# Side-chain choices in a nanobody against an amino acid transporter

The target is a Pseudomonadota protein annotated as an amino acid transporter, possibly one domain of it. The binder is a 118-residue nanobody.

Target sequence: MYWNIGQRSRSACFSACHFNRMSTQMAIPDLDAWKAWHPVELARRLNAVHLPWCVVGGWALDLWHGAQTREHGDLEFTILREDFGTFRQAFDDLAFYTAHAGVVEKLPENQNAPSGIMQFWGFDRADGSWRIDMMIEPGTVESWAYKRKPSFKRPRAEMVTKTNDGIPYLNPSAVLLFKARDRRPKDQQDFDKALPKLPAAERAWLKGCPDVLGIGGHWTTVTIPRHLQTWPIPLNTTDEATHATSNRQPVHCRRPAWRR

Starting design: EVQLVESGGGVVQPGRSLRLSCAASGFTISYYSMHWVRQAPGKGLEWIGNINYAGDTNYNPSLKSLVTISRDDSTNTLYLQMNSLRAEDTAIYYCARGHFVKNLFDYWGKGTLVTVSS

All structures and binding effects here are computed estimates that would need confirming by experiment. Residues are numbered sequentially along each chain, without an antibody numbering scheme.

The starting design engages the target with all three binding loops. In CDR1, Y31 lies against target H38, V40 and E41, while Y32 meets target A67 and Q68. In CDR2, Y53 spans the target helix carrying V40, A43 and R44 and reaches target D165 and I167. CDR3 hydrogen-bonds to target H65, G66 and N164, and the framework touches the target's C-terminal tail.

Each variant is compared with the baseline, the best design so far.

## CDR3 and CDR2 at the target's loops and helix

The first substitution, F100→Q, is flagged for a large predicted loss of affinity. Binder F100 rests against target L63, G66, A67 and T163, and its main chain pairs with those of G66 and N164. With glutamine, the nanobody cannot be placed reliably, which suggests that a flexible polar chain is a poor substitute for the ring.

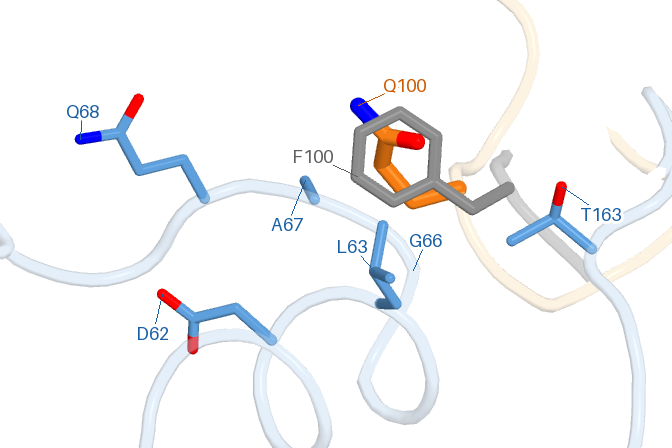
F100→Q overlaid on the earlier pose, with the old side chain gray, the new one orange, and target residues including L63, G66, A67 and T163 blue. Each close-up shows one of several predicted models, with close polar atoms joined by dashes; only those that persist from model to model count as bonds in the text.

N52→D is predicted to make the nanobody bind less well. Binder N52 only grazes target D165, and aspartate puts a negative charge beside that carboxylate. Repulsion is the likely cost, and the pose shifts. N52 stays.

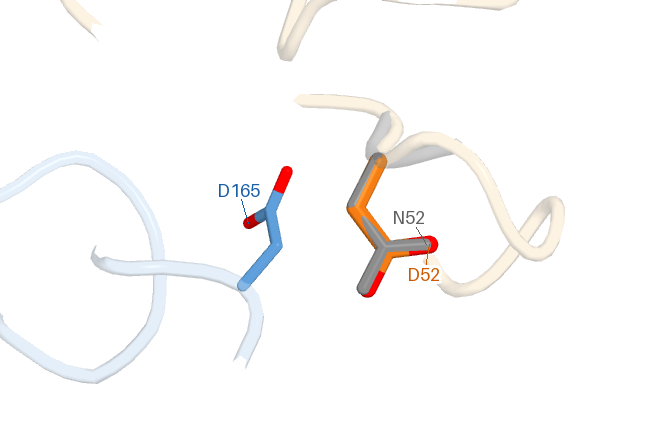
N52→D beside target D165, with the old binder overlaid on the new pose.

F100→Y is computed to be affinity-enhancing. Tyrosine keeps the packing and main-chain bonds of phenylalanine while adding a hydroxyl. The pose adjusts, and binder S30 gains a backbone hydrogen bond to target R44, so the benefit may be partly indirect. Y100 enters the baseline.

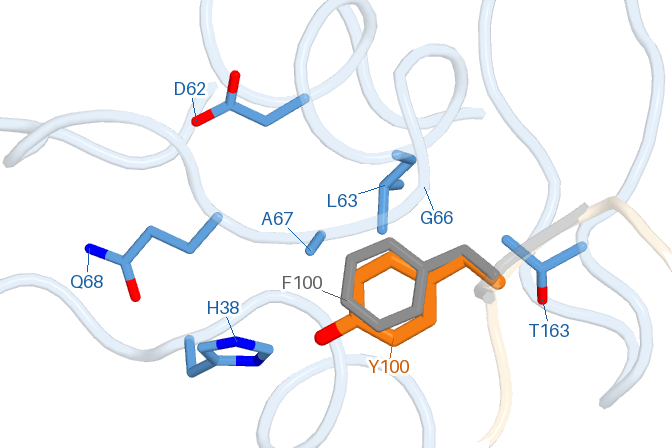
F100→Y among target residues including H38, L63, G66, A67 and T163.

Modeled next is A54→L, which appears to strengthen binding. Alanine has no persistent partner, whereas leucine reaches target R44 and N47, plausibly covering the nonpolar parts of their side chains. As the pose shifts, binder V37 and F105 also meet target C253, and F105 leaves target W258. L54 is carried forward.

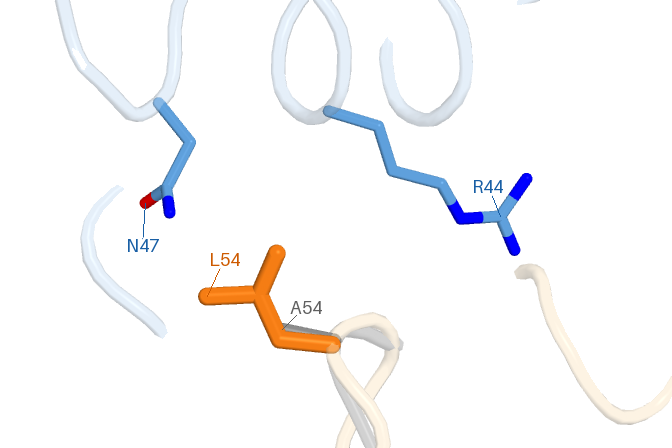
A54→L beside target R44 and N47, with the old binder overlaid on the new pose.

## CDR1 against target H38, V40 and E41

With Y31→N, predicted binding drops sharply. Tyrosine lies across target H38, V40 and E41 and hydrogen-bonds to E41, but asparagine retains only H38, probably because it is too short to span the patch. The shifted pose also loses the bond from binder S30 to target R44 and the framework contacts with target C253.

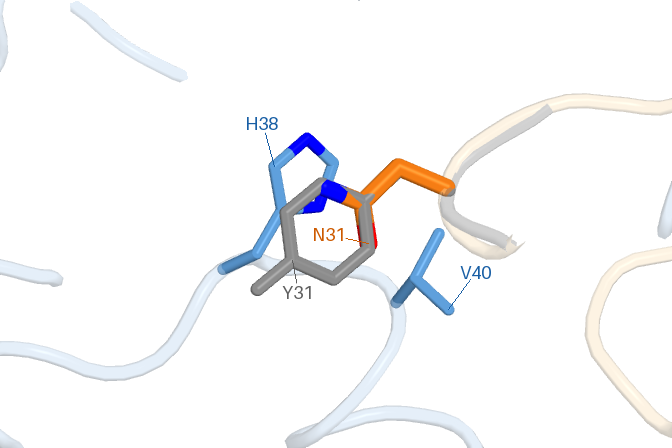
Y31→N near target H38 and V40, with the old binder overlaid on the new pose.

Y31→R draws a flag for a large loss of computed affinity. Arginine might seem a natural partner for target E41, yet the tyrosine's contacts give way to no dependable pose at all. Opposite charge apparently cannot replace the ring's fit, and Y31 stays.

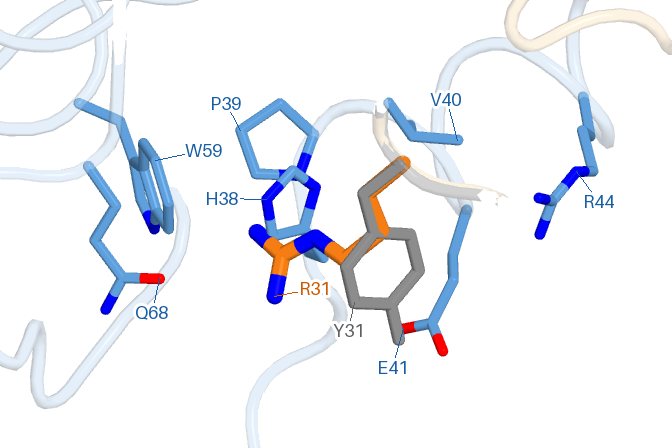
Y31→R overlaid on the earlier pose, near target residues including H38, V40, E41 and R44.

## The flanks of CDR3 and CDR2

N103→G leaves the nanobody binding about as well as before in the prediction. Asparagine leans on target R255, while glycine only brushes Q249 and H252 in a shifted pose. This contact with the tail seems to contribute little. The baseline keeps N103.

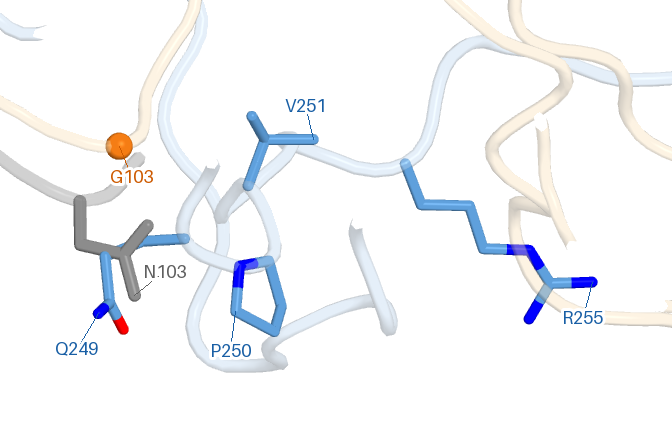
N103→G near target Q249, P250, V251 and R255.

Y59→V is computed to be roughly affinity-neutral. Neither side chain holds a lasting contact with the target. The pose moves and binder V37 and L45 leave target C253, again suggesting that tail contacts count for little. Y59 is retained.

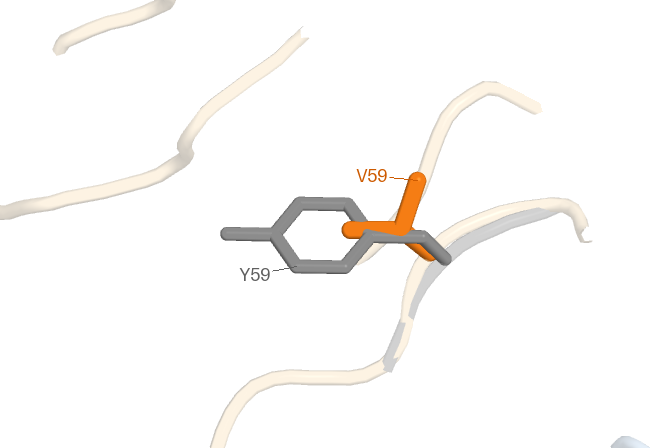
Y59→V, with the old binder overlaid on the new pose and no target residue near enough to draw.

When L104→T is modeled, it appears to enhance binding. Leucine only skims target W231, and threonine has no consistent partner. The pose shifts, but the contacts do not explain the gain. T104 joins L54 and Y100 in the baseline.

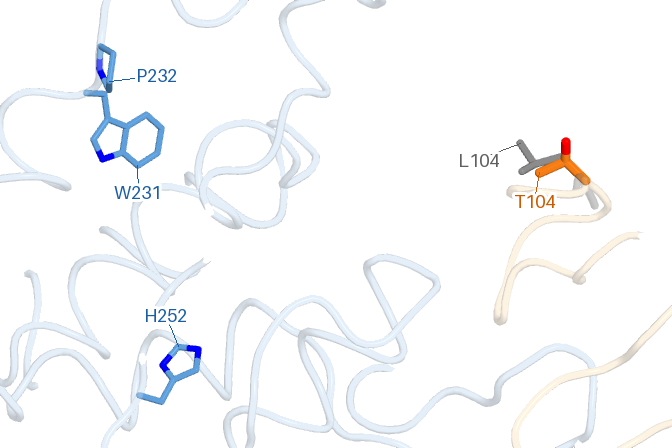
L104→T near target W231, P232 and H252.

## Around target G66 and N164

Given H99→G, expected binding falls steeply. Histidine hydrogen-bonds to the backbone of target H65 and sits against G66. Glycine preserves only the main-chain bond to target N164, and may also loosen CDR3. Binder F105 regains target W258 in the shifted pose, evidently without making up the difference.

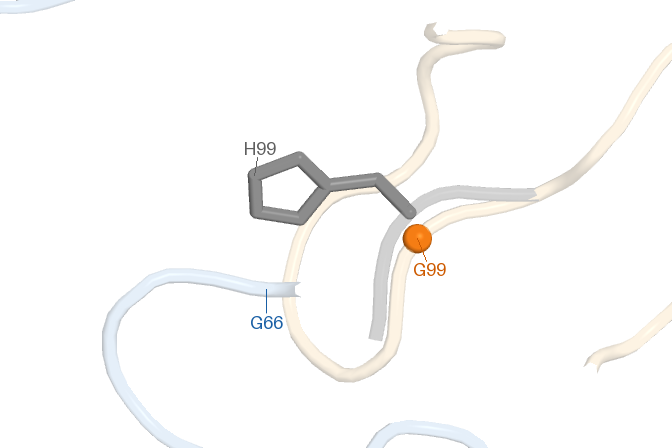
H99→G beside target G66, with the old binder overlaid on the new pose.

S33→Y is flagged for a large predicted affinity loss. Serine scarcely reaches target D165, whereas tyrosine presses against N164 and D165. However, the pose shifts, binder Y53 loses target I167, and binder L54 loses target R44 and N47. The added bulk seems to gain local contact at the expense of more useful CDR2 packing, so S33 stays.

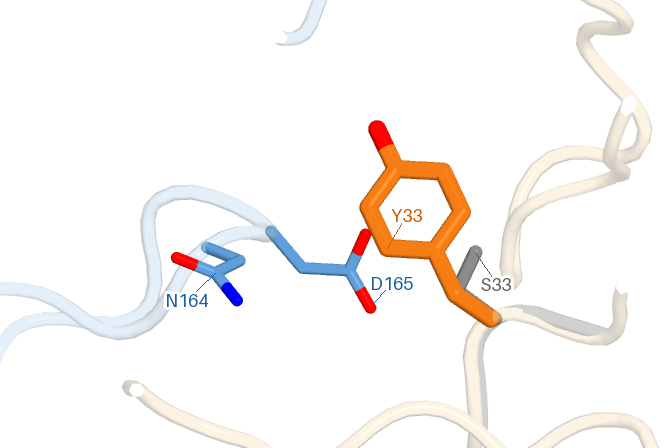
S33→Y beside target N164 and D165, with the old binder overlaid on the new pose.

The reversion Y100→F makes the nanobody a weaker binder in the model. In the current baseline, Y100 hydrogen-bonds to target H38. Phenylalanine loses that bond while keeping the packing and main-chain pairing, which supports a role for the hydroxyl itself.

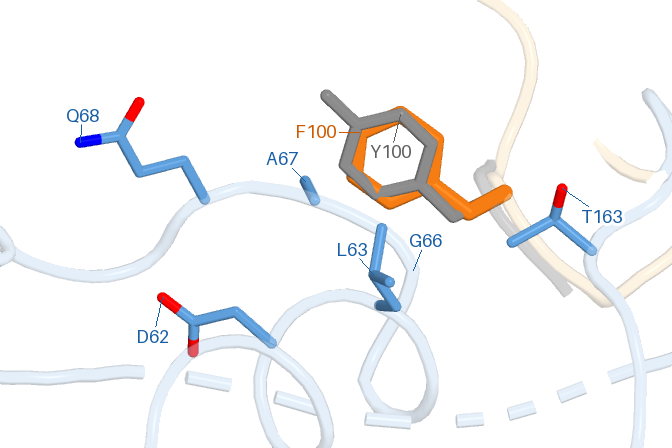
Y100→F near target residues including L63, G66, A67 and T163, with the old binder overlaid on the new pose.

Y100→V is computed to be strongly affinity-reducing. Valine still touches target G66 and T163 and pairs with the backbone of N164, but loses L63, A67, the H38 bond and the main-chain bond to G66. Binder Y32 also leaves target A67 and Q68, and binder Y53 leaves target I167. Hydrophobicity without the ring's reach appears insufficient.

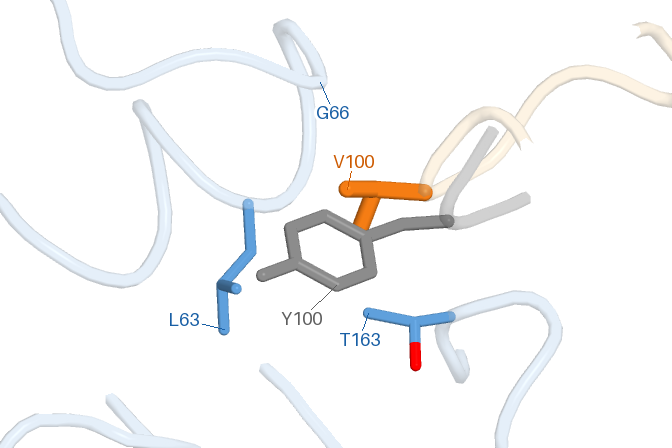
Y100→V near target L63, G66 and T163, with the old binder overlaid on the new pose.

Modeling Y100→N suggests severely impaired binding. Like valine, asparagine holds on to target G66, T163 and N164 but gives up H38, L63 and A67. Binder Y32 again loses its partners, and binder H99 comes off target G66. The ring probably helps seat these neighbors, and the baseline keeps Y100.

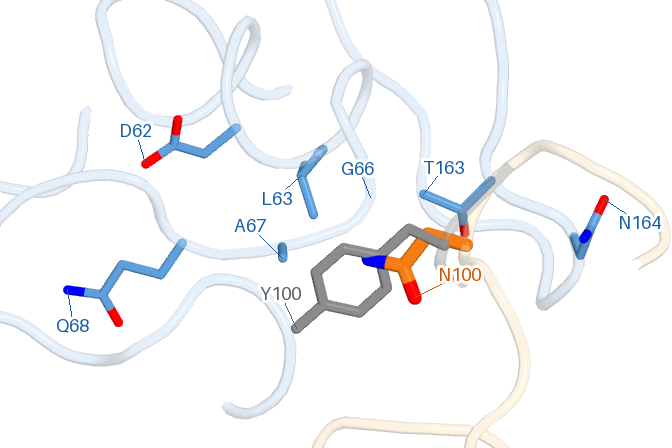
Y100→N among target residues including L63, G66, A67, T163 and N164.

## The CDR1 contact patch

With Y31→R, now tested on the baseline containing T104, predicted binding again drops sharply. This time the nanobody adopts a different pose, in which arginine touches target H38 and V40. The tyrosine's packing and hydrogen bond with target E41 are gone, and no salt bridge replaces them.

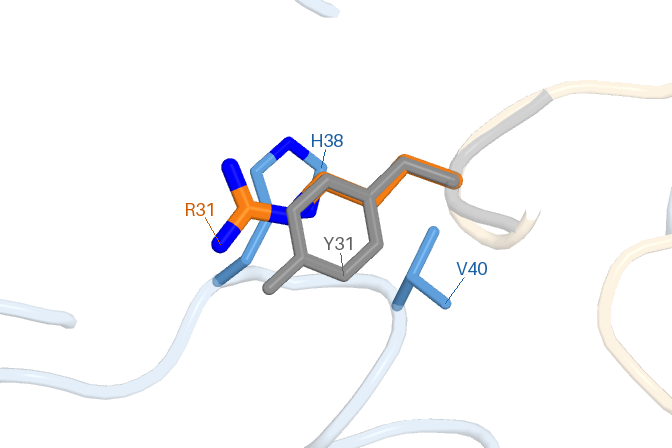
Y31→R near target H38 and V40, with the old binder overlaid on the new pose.

Y31→V is flagged for a large loss of modeled affinity. Valine also reaches target H38 and V40 from a different pose and misses E41. Together with asparagine and arginine, it suggests that this position needs both a broad surface and a well-placed hydrogen-bond donor.

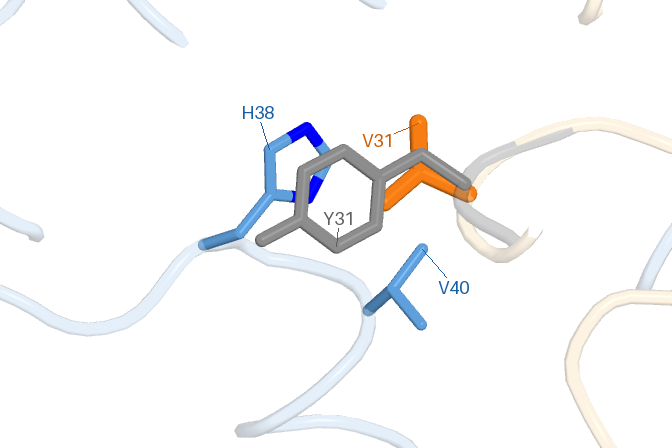
Y31→V near target H38 and V40, with the old binder overlaid on the new pose.

## The whole interface

The best design combines A54→L, F100→Y and L104→T. It is predicted to bind far better than the start, and its interface is modeled with confidence.

Final design: EVQLVESGGGVVQPGRSLRLSCAASGFTISYYSMHWVRQAPGKGLEWIGNINYLGDTNYNPSLKSLVTISRDDSTNTLYLQMNSLRAEDTAIYYCARGHYVKNTFDYWGKGTLVTVSS

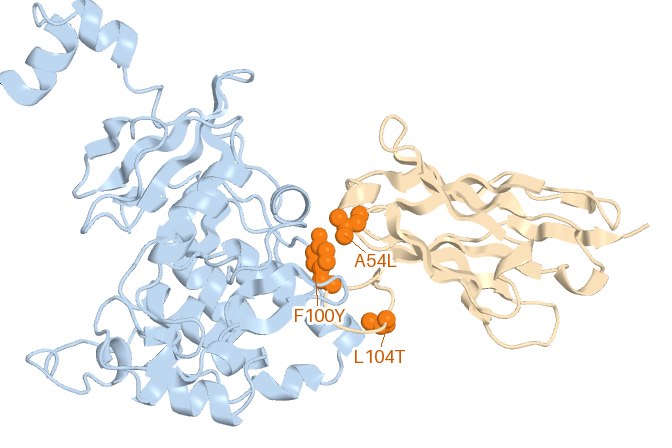
The final complex, with the target pale blue, the binder pale orange and the side chains that differ from the start as orange spheres.

The predictions favor tyrosines at binder positions 31 and 100, each combining ring packing with a hydrogen bond. Y31 covers target H38 and V40 and bonds to E41, while Y100 covers target L63, G66, A67 and T163 and bonds to H38. They also favor histidine at binder position 99, against the target's H65–G66 backbone, and leucine at 54, extending the packing of binder Y53 along target R44 to N47. Threonine is preferred to leucine at binder position 104, for reasons the contacts leave open.

Binder positions 59 and 103 tolerate the substitutions tried, and contacts with the target's tail look dispensable. The predictions argue against nonaromatic replacements at binder positions 31 and 100, removing the side chain at 99, a negative charge at 52 beside target D165, and a bulky ring at 33.